Designing an antibody Fv against CutA

The target is CutA, a divalent-cation tolerance protein from the Alteromonas/Salinimonas group of bacteria.

Target sequence: MTIKLILCTVPNEDVANDIAYALLQNKLAACVNIIKGIRSVYEWQGKIETDTECQLIIKTNTQKVLQAYEKVSKLHPYDVPEWLELNAEASHAYGHWLQATLQ

Starting design: VH: QVQLVQSGAEVKKPGASVKVSCKASGYTFNLYFIHWVRQAPGQGLEWVGWINFLIGLPFYAQKFRGRVTMTRDTSISTAYMELSRLRSDDTAVYYCARVEMAVKKPNSILDPWGRGTLVTVSS VL: QAVLTQPPSVSGAPGQRVTISCTGSSSNIGAGTNVHWYQQLPGTAPKLLIYENNKRPSGVPDRFSGSKSGTSASLAITGLQAEDEADYYCQSVVLINKRIVFGGGTQLTVL

Predicted complex (target, then binder):
């Protein structure tokens, strides 16, 4: 059963929690993993910067992913939130649970 | 040279609408956003909002929701703010200001600012 | 109930040091967000003075400095000069929903 996994980074745990709870409360994700302590290396204004972030793994489906993106985009403090959609094959039981949870 | 050139002063009656323009030059227009800030006579700065055209979402201050619309015309590097159902307490100088797009950190640095557009709402 | 609180006015004599405070809350400065400062000379648009807490844009003299600690920020001006007479605004953001917040402004008078 095909589901959507979303990779999305956030600046800290408080933002991570706010987004995760909003997605679950609106039935836009069945589960959100929050991985702390991600070190991000990137360029800002001509300089290489390093920051600590949290990695979200958002588990949703094709029917909900656009609404999930819109919700996250309203809450996310970055101007262009990282939003990487991966298709994943779930076991039948897990996929059934995910679909039932999202309606 | 980075510049934001705003449209001229406007006098409006209560209940009317106003559309203020902000023409950008000297930078890559699509890598930056335009925020709108107003200042009533003798008062401080009040953020009005912005629109993120890349994700299609407006971010308006609550007191302006339902009365403000922000748009752009990329072909002429121009942003617009339209405020409807004007009241006398909407009398203010309306500024546009530029913010660089940021994808790995929050950014809200307003630089540069336009010179402002005075909107006077009187009976 | 200003989101960021600044003193309404401060004053100093030429050559002195003045500071302008900016007090926020856990939802803005206390959430680790950056503070920016703007100078508004009479009859002009605001101009960026300090960004990302303590950085100066090109052309801003090093007698202007900024700092941030906890839920508060401070702008310091040393070697006060007559042309420093202006209004000063601090600015931060509420991270969730990207709302920009300003201080009420501080009128600096050079005596």
């Amino acid at each position: 059963m095909t589901i959507k996994l979303i990779l999305c980074t956030v600046p800290n745990e408080d933002v991570a929690n706010d987004i995760a709870y909003a997605l679950l409360q609106n039935k836009l994700a069945a589960c959100v993993n929050i991985i702390k302590g991600i070190r991000s290396v990137y360029e800002w204004q001509g300089k290489i910067e390093t920051d600590t972030e949290c990695q979200l793994i958002i588990k949703t489906n094709t029917q909900k992913v656009l609404q999930a993106y819109e919700k996250v985009s309203k809450l996310h403090p970055y101007d262009v939130p990282e939003w990487l959609e991966l298709n994943a094959e779930a076991s039948h039981a897990y996929g059934h649970w995910l679909q039932a949870t999202l309606q | 040279q980075v510049q934001l050139v705003q449209s001229g002063a406007e006098v409006k009656k209560p209940g009317a609408s106003v559309k203020v323009s902000c023409k950008a030059s000297g930078y890559t227009f699509n890598l930056y956003f335009i925020h709108w800030v107003r200042q009533a006579p003798g008062q401080g700065l009040e953020w009005v909002g912005w629109i993120n055209f890349l994700i299609g979402l407006p971010f308006y201050a609550q007191k302006f929701r339902g009365r403000v619309t922000m748009t752009r015309d990329t072909s002429i590097s121009t942003a617009y703010m339209e405020l409807s159902r004007l009241r006398s307490d909407d009398t203010a100088v309306y500024y546009c200001a530029r913010v660089e797009m940021a994808v790995k950190k929050p950014n809200s640095i307003l630089d540069p600012w336009g010179r402002g557009t005075l909107v006077t709402v009187s009976s | 109930q200003a989101v960021l609180t600044q003193p309404p006015s401060v004053s100093g004599a030429p050559g002195q040091r003045v500071t302008i405070s900016c007090t926020g809350s856990s939802s803005n400065i206390g959430a680790g967000t950056n503070v920016h400062w703007y100078q508004q000379l009479p009859g002009t648009a605001p101009k960026l003075l300090i960004y990302e807490n303590n950085k100066r844009p090109s052309g801003v003299p090093d007698r202007f400095s900024g700092s941030k600690s906890g839920t508060s920020a401070s702008l310091a001006i040393t070697g006060l000069q007559a042309e420093d007479e202006a209004d000063y605004y601090c600015q931060s953001v509420v991270l969730i929903n990207k709302r920009i917040v300003f201080g009420g402004g501080t009128q600096l008078t050079v005596l």

The site on CutA includes a loop from H76 to V80, the helix before it with K74 and L75, and strands bearing aromatic Y42 and W44 and acidic E49 and E53. Binder residues are marked VH or VL, and unmarked residues belong to the target. Numbering is sequential along each chain.

All structures and effects described here come from computer prediction rather than measurement. Each design is made from, and compared with, the best so far, called the reference.

What happens with F to M at position 33, N to D at 52 and P to A at 106 in VH, plus E to K at 52 in VL? The first two original residues contact D79, the proline rests on Y78, and the glutamate hydrogen-bonds to W44. This design is a far poorer predicted binder, with no reliable placement on CutA. The new aspartate may repel D79, but no single mutation can be blamed.

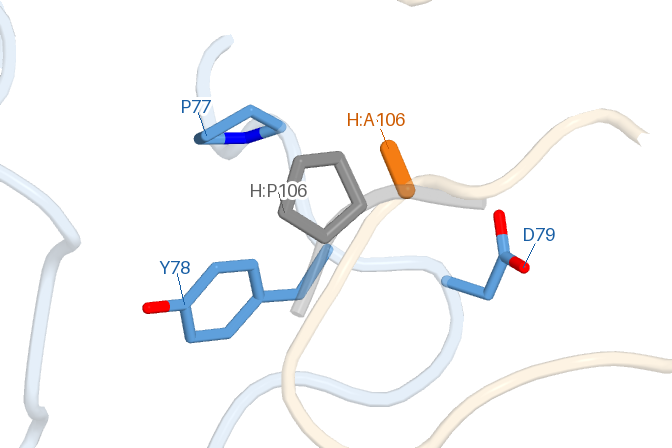
VH P to A at position 106, with the old side chain gray, the new one orange and target P77, Y78 and D79 blue. Throughout, dashed lines are the polar contacts of just the one model drawn; a bond that most other predictions lack is treated as absent in the text.

How about E to K at position 100, A to Q at 102 and K to R at 104 in VH, with N to G at 97 in VL? The glutamate and alanine touch W44, and the alanine also bonds to D79. The lysine contacts T9, Y42 and Y78 and pairs with E53 and E82, while the asparagine's backbone bonds to L75. The set is expected to enhance affinity and becomes the reference. VH R104 lies against Y42 and Y78 and keeps the E53 salt bridge, while VH K100 only grazes Q45. Backbone bonds to D79 and L75 persist. Arginine's flat, charged tip plausibly suits this aromatic, acidic patch, though its contribution is not isolated.

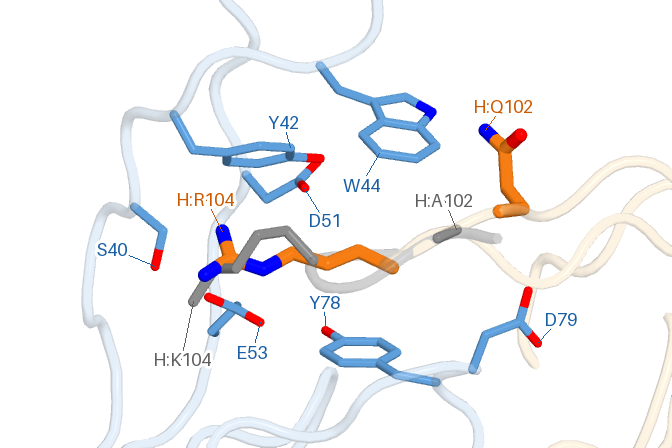
VH K to R at position 104 and A to Q at 102, with target Y42, W44, E53, Y78 and D79.

What follows from L to P at position 57, F to L at 59 and R to H at 104 in VH, plus L to F at 95 in VL? In the reference, VH L57 grazes the helix, VH F59 covers S73 and K74, VH R104 pairs with E53, and VL L95 touches V15 and P77. The result is a poorer predicted binder. VH positions 57 and 59 lose steady contact, and histidine trades the salt bridge for a hydrogen bond. Either loss could matter, whereas VL F95 keeps the same partners.

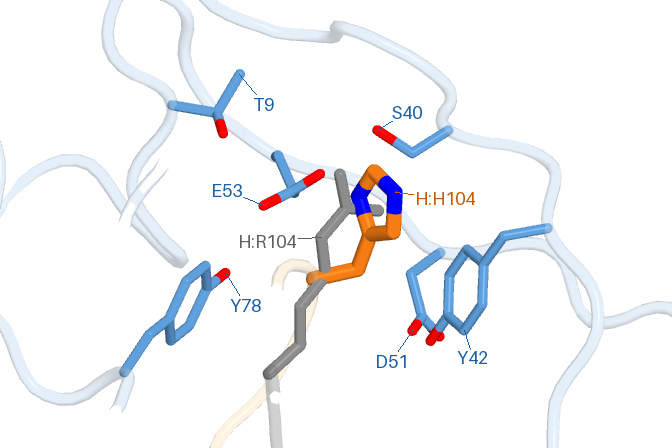
VH R to H at position 104, with target Y42, E53 and Y78.

What if VH R to H at position 104 comes with VH N to D at 52, VH P to A at 58 and VL L to G at 95? The arginine pairs with E53, the asparagine and proline hydrogen-bond to D79 and K74 respectively, and the leucine meets V15 and P77. These mutations are expected to reduce affinity. The binder shifts, histidine again lacks the salt bridge, and the other three new residues only skim the target. Several weakened anchors probably share the cost.

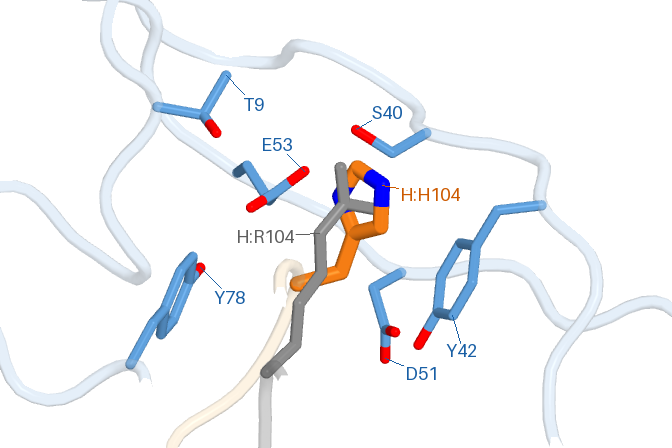
VH R to H at position 104, shown beside target T9, Y42, E53 and Y78.

How does VH respond to F to K at position 33, L to H at 57 and R to L at 104? The phenylalanine rests on D79, the leucine brushes E70 and S73, and the arginine meets Y42, Y78 and E53. A much poorer predicted binder results, with no dependable arrangement of the complex. Leucine cannot pair with E53, which may be part of the reason.

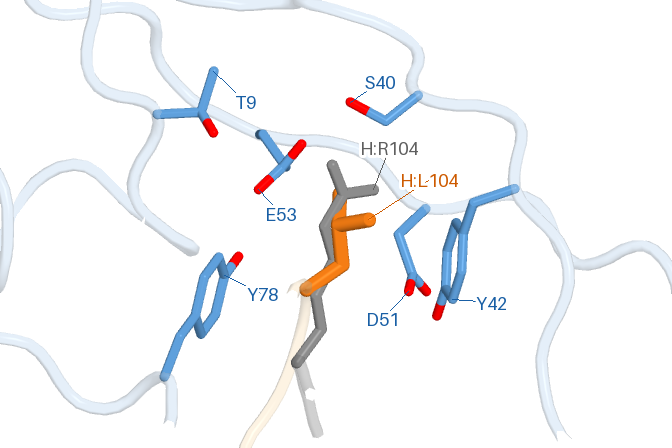
VH R to L at position 104, with target Y42, D51, E53 and Y78.

What comes of Q to R at position 102 and R to K at 104 in VH, with I to Y at 96 in VL? The glutamine's backbone bonds to D79, the arginine contacts Y42, Y78 and E53, and the isoleucine lies against D18 and L75. Reduced affinity is expected. VH R102 gains W44 and a salt bridge to E49 but loses the D79 bond, VH K104 lacks the Y78 contact, and VL Y96 turns to N12, V15 and P77. An extra charge pair apparently does not offset the displaced contacts.

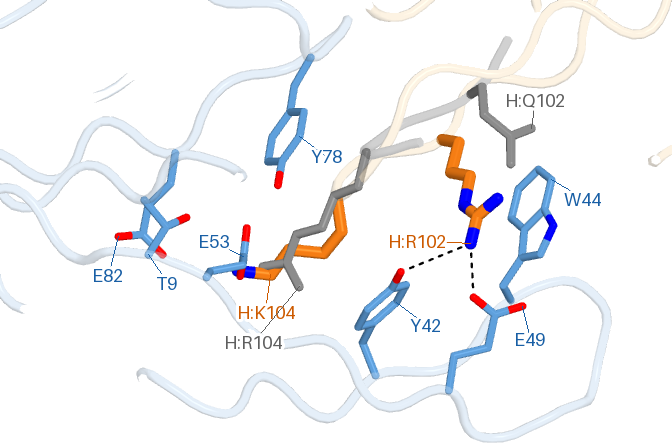
VH R to K at position 104 and Q to R at 102, with target Y42, W44, E49 and E53.

What about F to Y at position 59 and Q to Y at 102 in VH, plus I to N at 96 in VL? The phenylalanine contacts S73 and K74, the glutamine D79, and the isoleucine D18 and L75. This combination is expected to reduce affinity sharply. Its position on CutA is too uncertain for contacts to explain why, although asparagine would offer L75 less nonpolar surface.

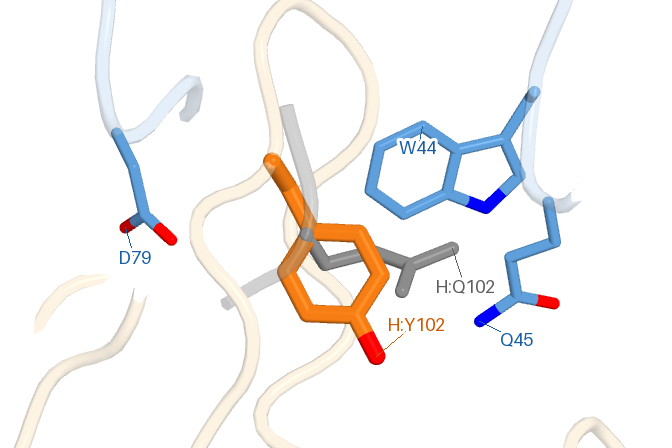
VH Q to Y at position 102, with target W44, Q45 and D79.

How does a design fare with V to T at position 103, R to K at 104 and P to R at 106 in VH, and I to L at 96 in VL? Beforehand, the valine touches W44, the arginine Y42, Y78 and E53, and the isoleucine D18 and L75, while the proline grazes P77. It is a poorer predicted binder. VH T103 moves to V80 and VH R106 reaches P77, but VH K104 gives up Y78 while bonding to T9, and VL L96 loses L75. Even conservative swaps may sacrifice a useful shape.

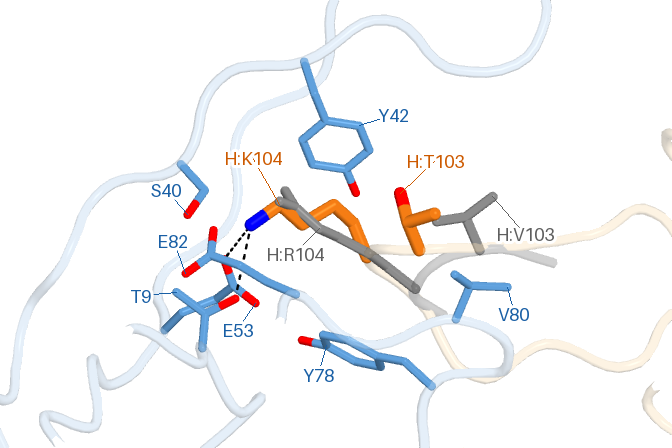
VH R to K at position 104 and V to T at 103, with target T9, Y42, E53, Y78 and V80.

What is the effect of VH M to N at position 101 with VL I to K at 96? The methionine lies on W44, and the isoleucine on D18 and L75. The pair is expected to reduce affinity greatly, and no trustworthy complex emerges. Both mutations replace hydrophobic side chains with polar ones, so lost nonpolar packing is a reasonable guess.

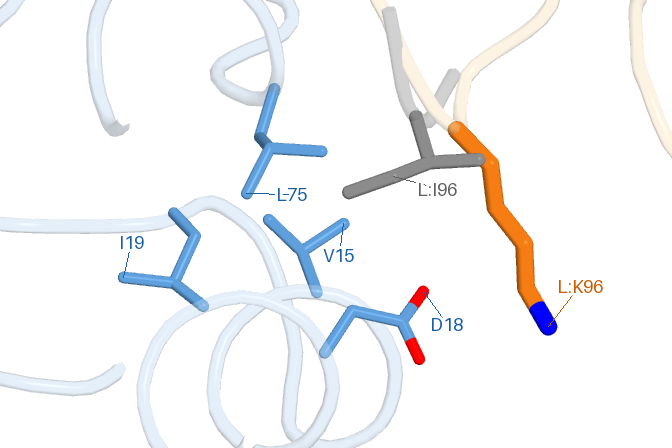
VL I to K at position 96, with target V15, D18, I19 and L75.

What do F to D at position 29 and P to L at 106 do in VH? The phenylalanine has no lasting contact with CutA, and the proline only brushes P77. This design is a far better predicted binder and becomes the reference. VH L106 settles against P77, VH M101 gains D79 and V80, and VH W50 gains K74, although some contacts go, including the bond from VH P58 to K74. Leucine may cover the P77 ring better and free the loop from proline's constraint. VH D29 stays off the interface, but an indirect contribution remains possible.

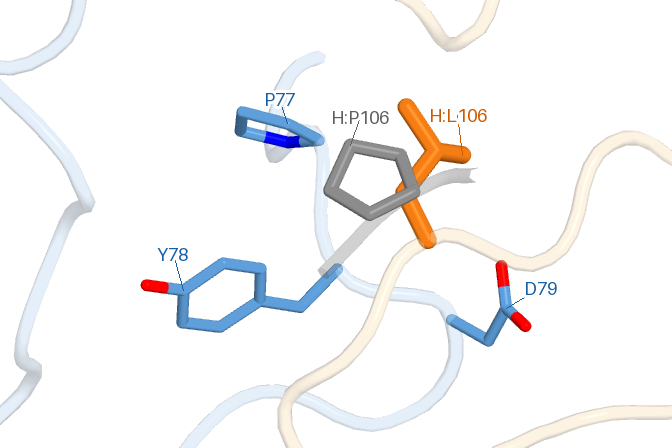
VH P to L at position 106, with target P77, Y78 and D79.

What if VH takes K to R at position 100 and M to K at 101? The lysine scarcely reaches D79, while the methionine lies against D79 and V80. The outcome is a much poorer predicted binder. VH R100 remains peripheral, VH K101 loses V80, and VH R104 loses interactions with Y42, D51 and Y78, despite gains by its neighbors. A charge beside nonpolar V80 may unsettle the loop.

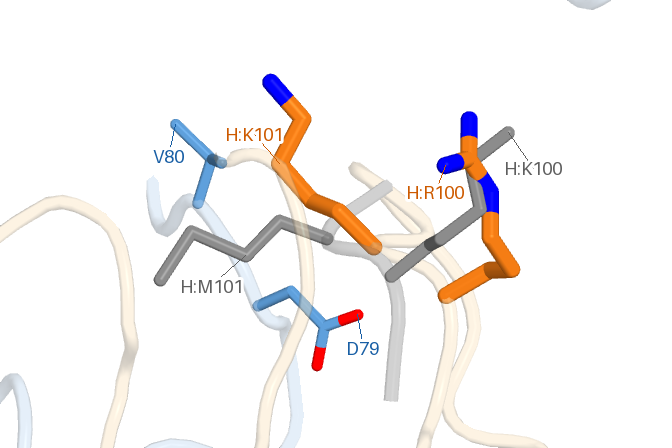
VH M to K at position 101 and K to R at 100, with target D79 and V80.

How do L to V at position 57 and P to T at 58 in VH work with V to I at 94 in VL? The leucine touches E70, S73 and K74, the proline grazes K74, and the VL valine makes no steady contact. Together they are expected to enhance affinity, and all three enter the reference. VH V57 keeps E70 and K74, VH T58 forms a backbone hydrogen bond to K74, and VL I94 remains out of contact. A backbone better fitted to the helix may explain the gain.

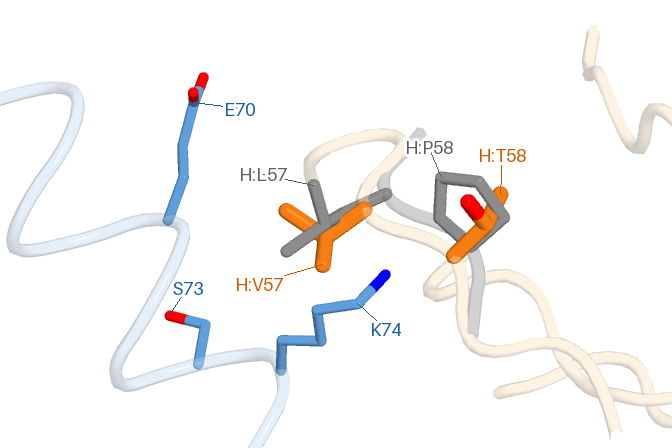
VH L to V at position 57 and P to T at 58, with target E70, S73 and K74.

Where do VH F to S at position 59, R to I at 104 and L to H at 106 lead? The phenylalanine rests on K74, the arginine engages Y42, E53 and the V80 backbone, and the leucine covers P77. They give a far poorer predicted binder. VH I104 retains only Y42, and the other two make just glancing contact. Losing both the salt bridge and close packing is the likely cause.

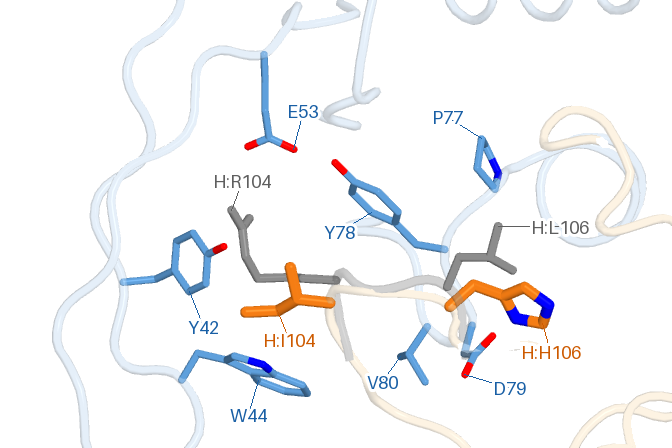
VH R to I at position 104 and L to H at 106, with target Y42, E53, P77 and V80.

What happens with VH L to I at position 106 and VL G to H at 97? The leucine sits on P77, and the glycine shares a backbone hydrogen bond with L75. A large reduction in affinity is expected. VH I106 keeps P77 and adds Y78, while VL H97 presses on K74 and L75 without the backbone bond. VH T58 and VH F59 lose their hold on K74, suggesting that histidine crowds the helix, though the two mutations are not separated.

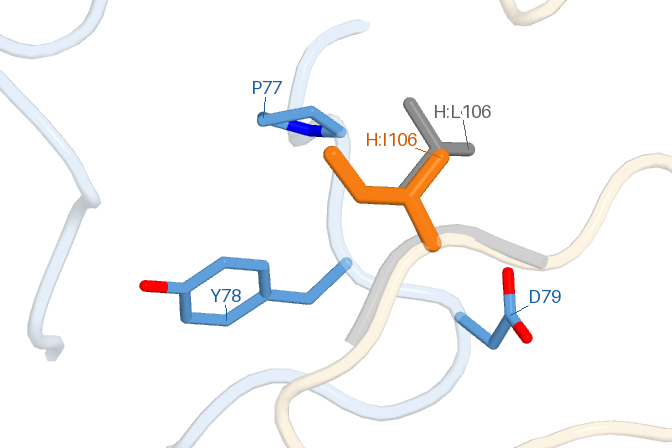
VH L to I at position 106, with target P77, Y78 and D79.

How about I to T at position 55 and T to A at 58 in VH? The isoleucine touches Y69, and the threonine's backbone bonds to K74. This is a poorer predicted binder. The Y69 contact and the K74 bond disappear, and VH V57 leaves E70. The smaller side chains may support this loop less well against the helix.

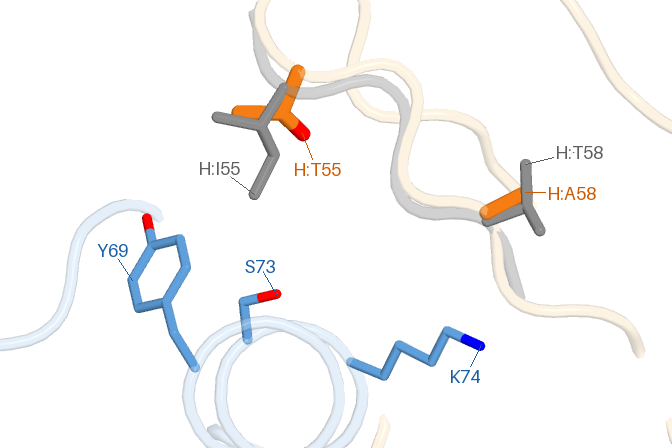
VH I to T at position 55 and T to A at 58, with target Y69, S73 and K74.

What do VH R to H at position 104 and L to Y at 106 bring? The arginine engages Y42, E53 and V80, and the leucine P77. They are expected to reduce affinity substantially. VH H104 contacts Y42, W44 and the E43 backbone but not E53, VH Y106 only skims the target loop, and VH K105 loses Y42. These rings seem to fit less well than the flexible side chains they replace.

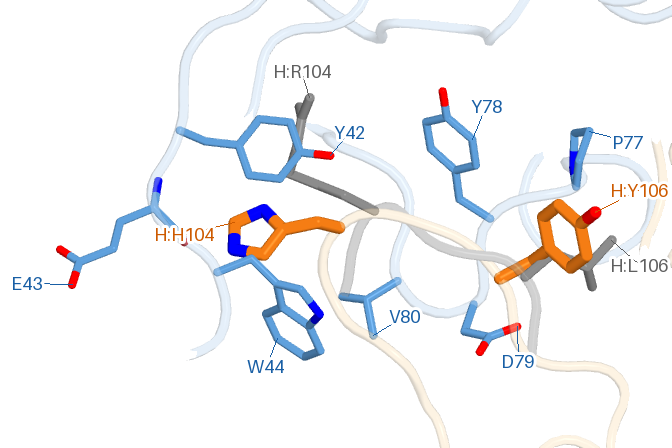
VH R to H at position 104 and L to Y at 106, with target Y42, E43, W44 and P77.

What results from F to N at position 33, V to E at 57 and L to M at 106 in VH? The phenylalanine contacts D79, the valine E70 and K74, and the leucine P77. The design is a far poorer predicted binder and cannot be placed on CutA with confidence. Repulsion between the new glutamate and E70 is one possible contributor.

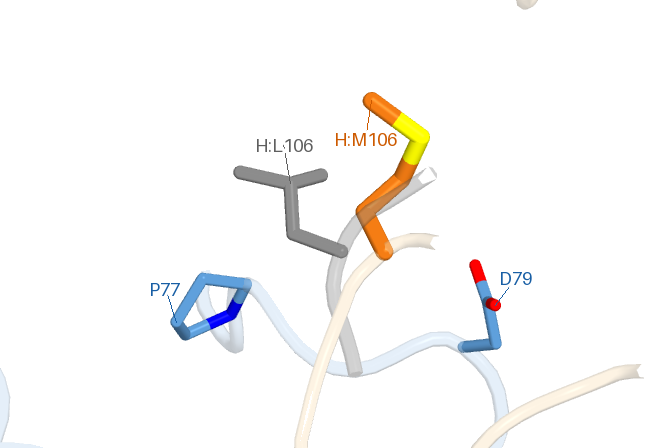
VH L to M at position 106, with target P77 and D79.

Which design is best overall? It is the reference completed by the mutations at VH 57, VH 58 and VL 94, and it retains the earlier ones at VH 29, 100, 102, 104 and 106 and VL 97. It is a far better predicted binder than the starting design, with a confidently modelled interface.

Final design: VH: QVQLVQSGAEVKKPGASVKVSCKASGYTDNLYFIHWVRQAPGQGLEWVGWINFLIGVTFYAQKFRGRVTMTRDTSISTAYMELSRLRSDDTAVYYCARVKMQVRKLNSILDPWGRGTLVTVSS VL: QAVLTQPPSVSGAPGQRVTISCTGSSSNIGAGTNVHWYQQLPGTAPKLLIYENNKRPSGVPDRFSGSKSGTSASLAITGLQAEDEADYYCQSVILIGKRIVFGGGTQLTVL

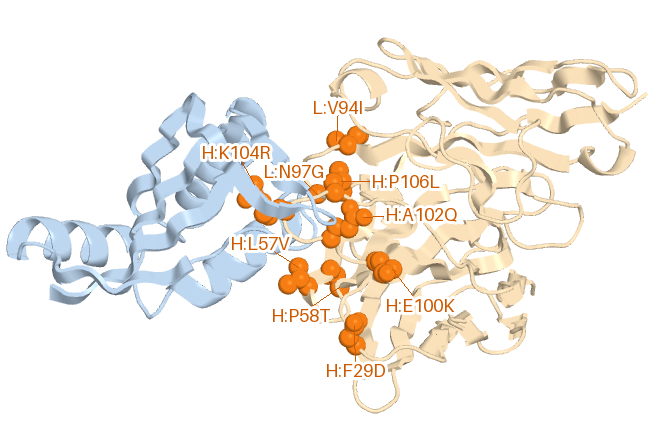
The whole final complex, with the target pale blue, the binder pale orange and side chains that differ from the start as orange spheres.

What does CutA want from a binder? Because mutations come in groups, preferences at single positions are inferences. The predictions favor arginine at VH 104 and lysine at VH 105, which pair with E53 and E49 respectively while lying against Y42. Around them they favor nonpolar side chains on the target loop: leucine at VH 106 on P77, methionine at VH 101 and valine at VH 103 on V80, and phenylalanine at VH 33 against D79. Along the helix they favor hydrophobic VH I55, VH V57, VH F59 and VL I96, with backbone hydrogen bonds from VH T58 to K74 and from the small VL G97 to L75.

The predictions disfavor designs that replace VH R104, put polar or charged residues at VH 33, VH 101 or VL 96, place an acid at VH 52 or VH 57, or introduce an aromatic ring at VH 106 or VL 97.